# A nanobody interface with a folate pathway kinase

The surface covered by this nanobody combines hydrophobic and acidic side chains on β-strands, a loop bearing a tryptophan, and part of a helix. It belongs to the target, 2-amino-4-hydroxy-6-hydroxymethyldihydropteridine diphosphokinase from Candidatus Aerophobetes. All structures and binding outcomes here are computed, not measured.

Target sequence: MKDQSILRIFFLKMIDVYIALGTNRGSRLDNIRLALERLRKTVVVEKISSLYLTQPVDIKGGWFINCVIKARTDKDPLQLLNCLMQIEKRMGRIRGEREKRTIDLDLLFYGEKIIKKKTLTIPHPRLHQRRFVLVPLAEINSQLKHPVFEKTIADLLRELQDFHEVEKIEQPISN

Starting nanobody: DVQLQASGGGSVQAGGSLRLSCVASQNIRSMEMMGWYRQVPGSQRERVALILGFRNIYAGSVEGRFTISRDNAKNSIYLQMNNLKPEDSAVYYCRAFYRDLYWGQGTQVTVSS

Folding the sequences together gives this model.
């Protein structure tokens, strides 16, 4: 028992993660600011992309404000996912099938790990198909390699067939 | 769906002012994001001003000179343009970000030296 605890302490390392933030309801800028405030209590935020005005994939949905962050964490993937889900719940609830969350937090990458489970897929299974993810992600690390496709974010963005509008609007809200 | 009609363009000498209006066919309270864009021939439309909830965002080239506002009772947004420059000459469009993309017809602004 003591030896296992000591080993975990001695080999604990911060892992680089990428998280997408999105909101299409209410005061969108304030939603991003509050989400970042809560994320800073859970992860070490290293880089924040600009904010982007993005066309919804669902034509009946509202337009989004999106950004991506690079952060570091000592949590394992499931612990981190649970923290993100808790932030989403505290900021607003899904009200029936037509209601959207106040904030969407998506785990894009967890180091170089590949996880393929129904409860957690890392890298995020659709990030390479989404302009509203790849554009802000390329802003903060265009040379990041996708561990499954073995391509950089820049390469994935160049190959992308998603033509939904993504328009940079301002630098991220920070300290 | 949503119909947008921009008006108030015209010709003015440099240093002058114009006020553009955009009237929506539906209640703009539900349209929390609306904006003004402009386009010169051969160029892409560029965003000039954006209402984003309770905040207004401006292109750097117009900040301090242009003011976007809304009047929910009249289903309208406005662009007050002061200290106009020849570089501000363009066709101006209003836009609503509500479920789908909605553009109004443009209104021409011409600023002479």
């Amino acid at each position: 028992m003591k030896d296992q605890s000591i080993l975990r302490i001695f080999f604990l390392k911060m892992i680089d993660v990428y998280i997408a933030l999105g909101t299409n309801r209410g005061s969108r800028l304030d939603n991003i600011r509050l989400a970042l405030e809560r994320l800073r209590k859970t992860v070490v935020v290293e880089k924040i992309s600009s904010l982007y005005l993005t066309q919804p994939v669902d034509i009946k949905g509202g337009w989004f404000i999106n950004c991506v962050i690079k952060a570091r964490t000592d949590k394992d993937p499931l612990q981190l996912l649970n923290c993100l889900m808790q932030i989403e719940k505290r900021m607003g609830r899904i009200r029936g099938e037509r209601e959207k969350r106040t904030i969407d937090l998506d785990l894009l990458f967890y180091g170089e790990k590949i996880i393929k489970k129904k409860t957690l897929t890392i890298p995020h299974p659709r990030l390479h198909q989404r302009r509203f993810v790849l554009v802000p992600l390329a802003e903060i690390n265009s040379q990041l390699k996708h561990p499954v496709f073995e391509k950089t974010i820049a390469d994935l963005l160049r190959e992308l067939q998603d033509f939904h509008e993504v328009e940079k609007i301002e630098q991220p809200i920070s300290n | 769906d949503v119909q947008l009609q921009a008006s108030g363009g015209g010709s003015v000498q440099a240093g002058g002012s114009l006020r553009l209006s955009c009237v929506a066919s539906q209640n703009i309270r539900s349209m929390e994001m609306m904006g003004w864009y402009r386009q010169v021939p051969g160029s892409q439309r560029e965003r000039v001003a954006l209402i984003l909830g309770f905040r207004n965002i401006y292109a750097g080239s117009v900040e301090g000179r242009f003011t976007i506002s809304r009047d929910n009772a009249k289903n309208s947004i406005y662009l007050q343009m002061n200290n106009l420059k020849p570089e501000d000459s363009a066709v101006y469009y209003c836009r609503a970000f509500y479920r789908d993309l909605y553009w109004g017809q443009g209104t021409q602004v011409t600023v002479s030296s």

Numbering is sequential along each chain and follows no antibody scheme. Each mutant is compared with its parent, the best design so far, and every replacement is in the binder.

## The surface around target W63

The first mutant carries M33F, F97W and R99P. In the parent, M33 of CDR1 lies against target R28, L53 and W63, while in CDR3 F97 meets target L53 and W63, and R99 meets target K60. Swapping in these replacements leaves a weaker predicted binder, and the parent stays. The mutant cannot be placed reliably, so contacts offer no explanation.

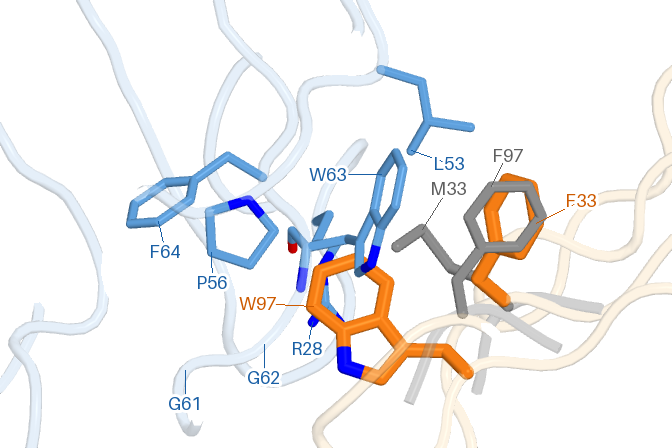
F97W and M33F on the parent's pose near target R28, L53 and W63, with old side chains gray, new ones orange and target residues blue. Dashes in these pictures mark polar contacts in a single prediction; the discussion ignores those that don't recur across predictions.

The next mutant combines M33F with F97I and D100E, where the old D100 only grazes target W63. Predicted affinity rises, and all three are carried forward. F33 keeps the methionine's partners and adds target I65, I97 retains only target W63, and E100 makes no lasting contact. The ring at 33 may fill the hydrophobic patch well enough to offset two lost salt bridges, from binder R55 and R95 to target D30 and E165 respectively, but no replacement is tested alone.

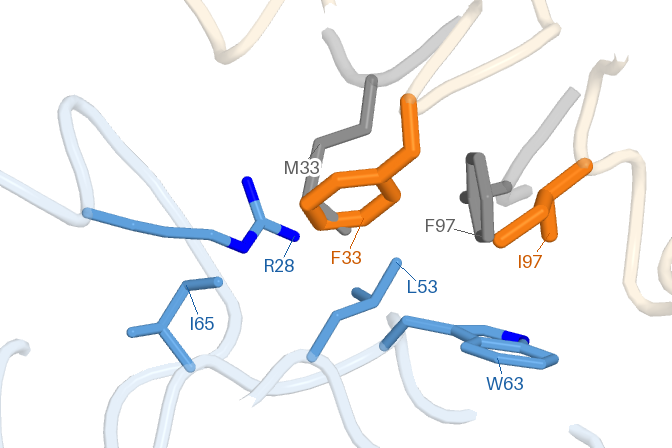
M33F and F97I beside target R28, L53, W63 and I65.

F33M and L101R alter that ring and a leucine resting on target W63. Grafting them onto the parent greatly loosens its modelled grip, and neither is kept. M33 touches only target L53, while R101 stays on target W63 and pairs with E165. Binder R95 also regains target E165, and binder E32 hydrogen-bonds to the target W63 backbone. These polar gains apparently cannot replace the lost packing.

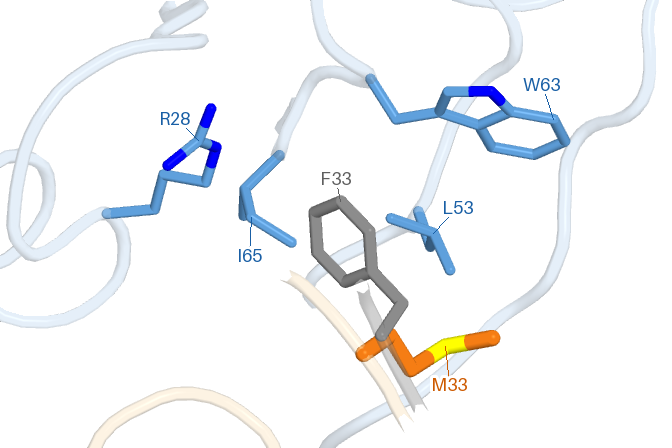
F33M among target R28, L53, W63 and I65.

## CDR2 and the neighbouring hydrophobic patch

F33N and L52Y change the same ring and a CDR2 leucine that touches target L29 and I169. Under this pair, the predicted interface becomes much weaker, and the parent stands. No dependable pose emerges, though a small polar amide plausibly suits the patch around target L53 poorly.

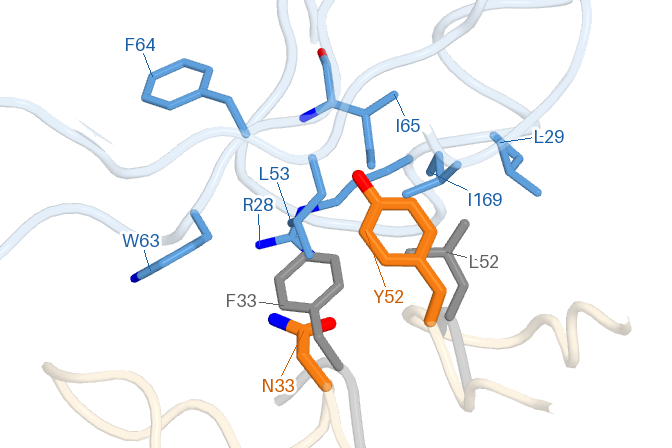
L52Y and F33N on the parent's pose near target L29, L53, W63 and I169.

F33L, R55H and R95F replace the ring, an arginine lying on target L29 near the like-charged R33, and an arginine paired with target E167. The predicted outcome is a large loss of affinity, and the mutant is dropped. Its placement is uncertain, but losing either aromatic surface or a salt bridge could contribute.

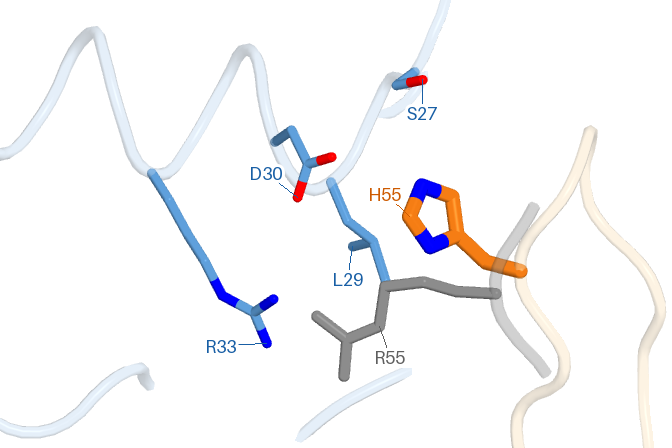
R55H on the parent's pose near target L29, D30 and R33.

L52Y alone replaces the leucine between target L29 and I169. Swapping it in yields a stronger predicted binder, which becomes the parent. Y52 lies against target I65, I169 and E170 and hydrogen-bonds to E170, while binder I57 gains contact with target I169. Tyrosine probably suits this border between nonpolar and acidic surface because it offers both a ring and a hydroxyl. The result also points to F33N as the liability in the earlier pair.

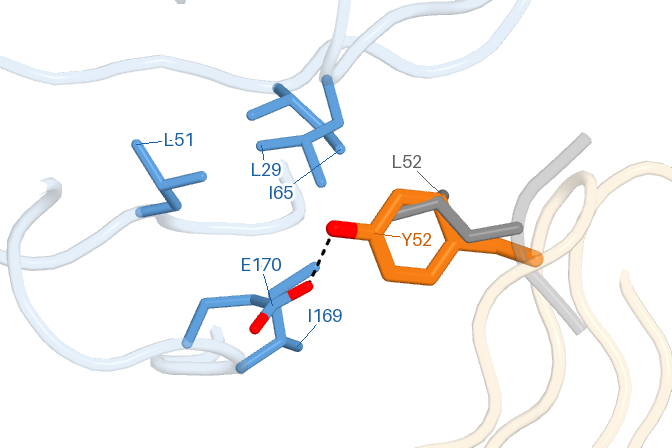
L52Y beside target L29, I65, I169 and E170.

F33M, I57Y and I97G modify the central ring and the isoleucines on target I169 and W63, respectively. Computed affinity falls steeply, and the parent is retained. The binding geometry is unresolved, although losing both the ring and the side chain at 97 would be expected to uncover target W63.

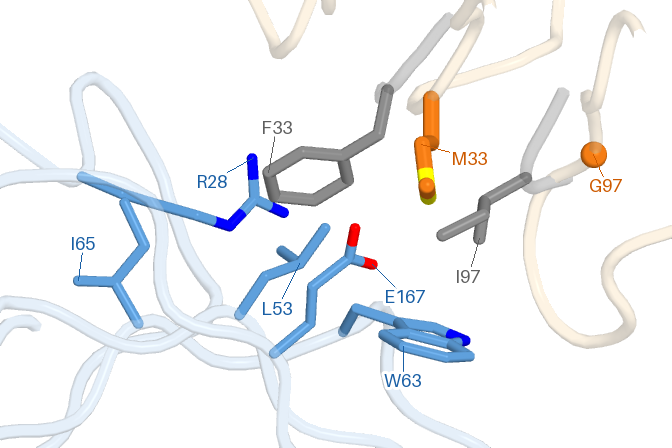
F33M and I97G near target R28, L53, W63 and I65.

## CDR1 and target R28

R29S, E32D and L101S affect an arginine with no stable target contact, a glutamate paired with target R28, and the leucine on target W63. Grafting them onto the parent improves its predicted grip, and all are carried forward. S29 remains free of steady contacts, D32 keeps the salt bridge and now also nestles against target R28, and S101 still touches target W63. Binder R47 gains packing against target E167, and binder R95 pairs with target E165. The shorter acid may allow a closer fit, though the credit cannot be divided.

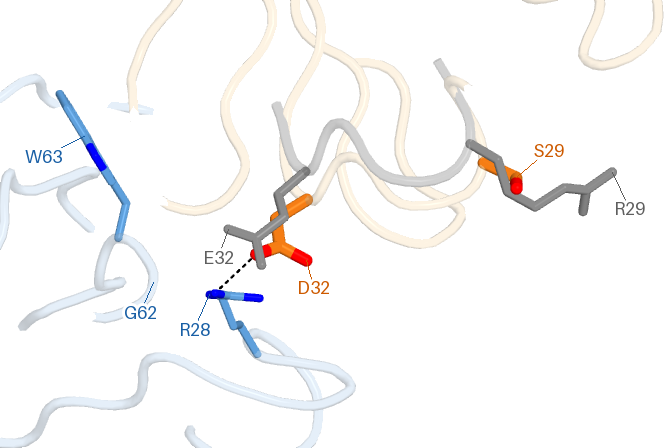
E32D and R29S with target R28, G62 and W63.

F33M alone removes the ring that spans target R28, L53, W63 and I65. Under this replacement, the modelled interface becomes much weaker, so phenylalanine stays. M33 reaches only target L53 and I65. Binder I57 gains target E170, but binder R47 loses its packing on target E167, and binder R99 its backbone hydrogen bond to target W63. This isolates the importance of position 33, where a broad, rigid ring seems to span the patch better than a flexible chain.

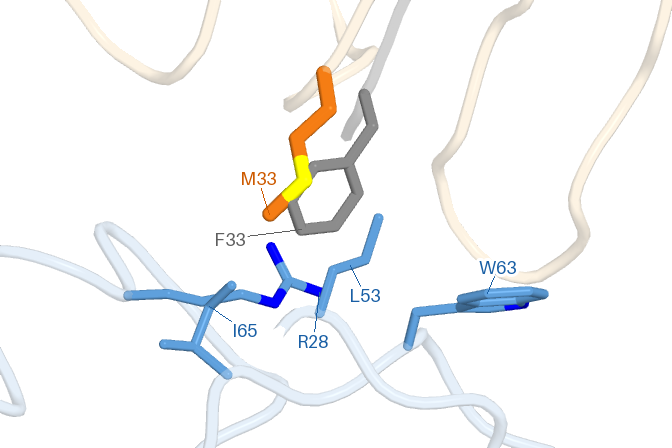
F33M against target R28, L53, W63 and I65.

D32A and R95P replace the binder's partner for target R28 and its bridge to target E165 and E167. The prediction is a large loss of affinity, and both are discarded. No trustworthy pose results. Removing complementary charges is a likely cause, and proline may also distort the base of CDR3.

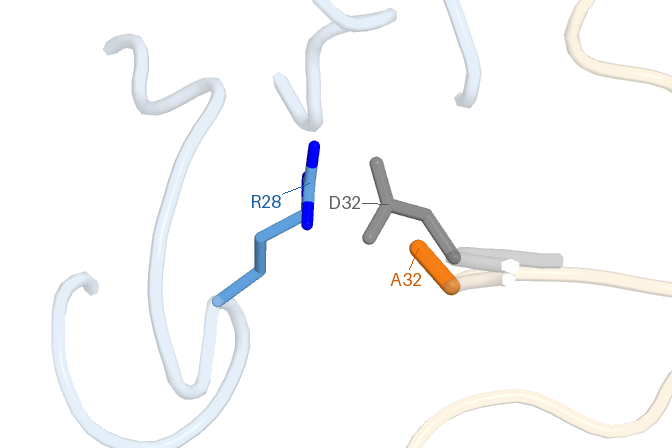
D32A on the parent's pose beside target R28.

## From the strand at target I169 to the tryptophan loop

L50I, Y52P and Y98L change a leucine on target I169, the tyrosine bonded to target E170, and a tyrosine that brushes target G62 and W63. Swapping them in leaves a far weaker predicted binder, which is set aside. Its contacts are uncertain, but proline cannot supply the hydroxyl of Y52 and may reshape CDR2.

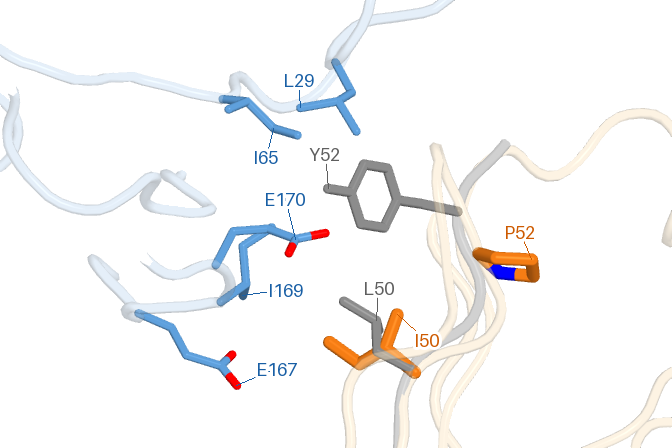
Y52P and L50I on the parent's pose near target I65, I169 and E170.

D32W, F33I and I97E modify the acid on target R28, the central ring, and the isoleucine on target W63. Predicted affinity falls sharply, and the parent remains. The mutant finds no convincing placement, perhaps because it gives up a salt bridge and the ring at 33 while bringing charge to a nonpolar contact.

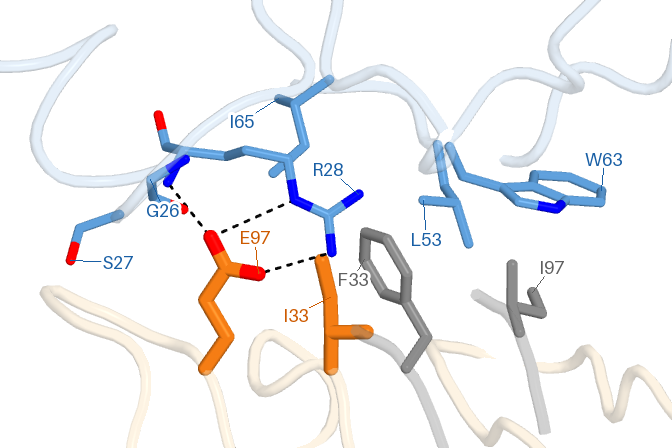
F33I and I97E near target R28, L53, W63 and I65.

F33E and Y98G replace the central ring and the tyrosine skirting target G62 and W63. Grafting them on greatly loosens the computed grip, and neither is adopted. Without a reliable structure the cause is conjectural, but burying a carboxylate against target L53 and I65 should be costly.

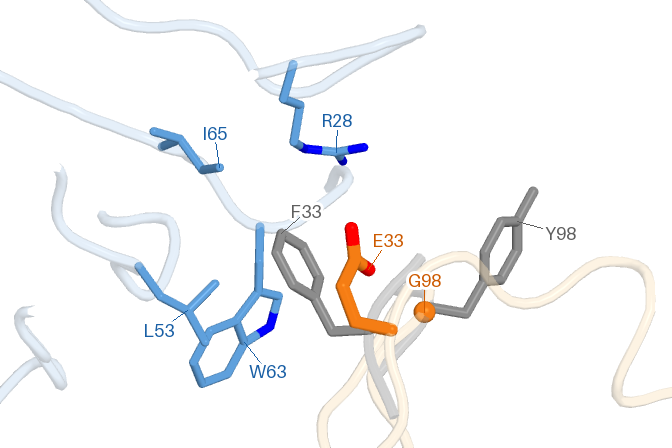
F33E and Y98G on the parent's pose with target R28, L53, W63 and I65.

## The acidic edge at target E170

R55H, I97V and S101P alter an arginine that lies on target L29 and now pairs with target E170, along with two residues touching target W63. Under these replacements, the predicted interface becomes far weaker, and the parent is kept. The pose is undetermined. A shorter, mostly neutral histidine would probably forfeit the salt bridge, though the CDR3 changes may matter too.

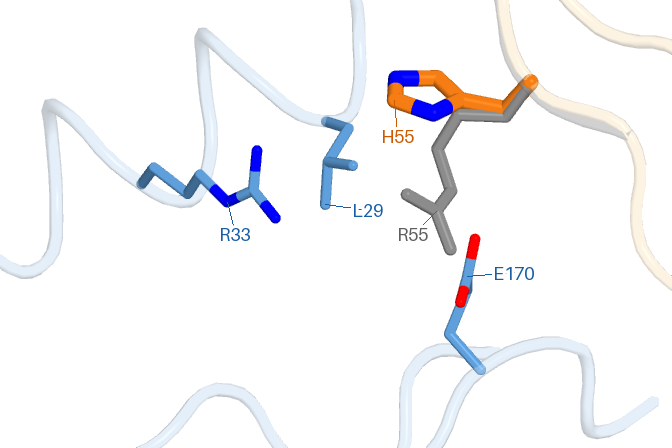
R55H on the parent's pose near target L29, R33 and E170.

Y52Q, R95S and Y98H change the tyrosine on target I65, I169 and E170, the arginine bridging target E165 and E167, and the tyrosine near target G62. The expected outcome is a large loss of affinity, and none is retained. New contacts cannot be assigned, but reduced packing at 52 and lost charge at 95 are plausible causes.

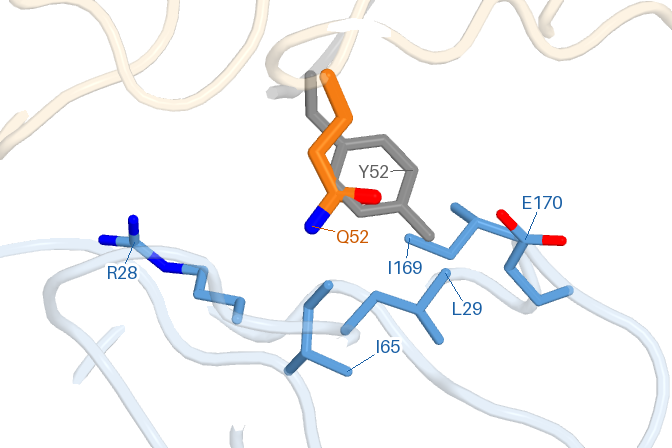
Y52Q on the parent's pose near target I65, I169 and E170.

I57V and Y98K replace the isoleucine on target I169 and the tyrosine grazing target G62 and W63. Swapping them in gives a stronger predicted binder, and both are kept. V57 rests on target E170, K98 remains peripheral, and binder R95 loses its salt bridge to target E167. These contacts do not readily explain the gain.

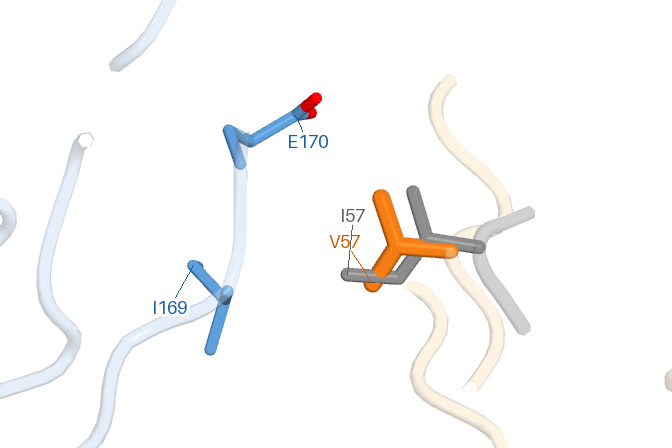
I57V beside target I169 and E170.

## The interface as a whole

The best design carries R29S, E32D, M33F, L52Y, I57V, F97I, Y98K, D100E and L101S. It is predicted to bind far better than the starting nanobody, with a confidently modelled interface.

Final sequence: DVQLQASGGGSVQAGGSLRLSCVASQNISSMDFMGWYRQVPGSQRERVALIYGFRNVYAGSVEGRFTISRDNAKNSIYLQMNNLKPEDSAVYYCRAIKRESYWGQGTQVTVSS

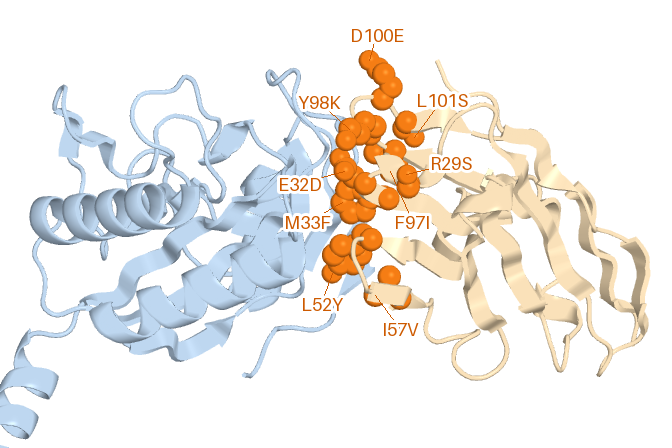
The final complex, with the target pale blue, the binder pale orange and side chains that differ from the start as orange spheres.

The predictions favor an aromatic centre flanked by complementary charges. The clearest evidence supports phenylalanine at binder position 33, across target R28, L53, W63 and I65, and tyrosine at 52, against target I65, I169 and E170. Support for the charges comes from combined replacements: an acid at 32 faces target R28, and arginines at 55 and 95 face target E170 and E165. Framework Y37 and R47 hold target E167, although neither is varied.

Modest side chains complete the favored surface, with binder L50 and V57 along target I169 and E170, and binder I97 and S101 around target W63, which also hydrogen-bonds to the backbone of binder R99. The predictions argue against nonaromatic residues at 33 and, less directly, against removing the flanking charges or placing proline in the contacting loops.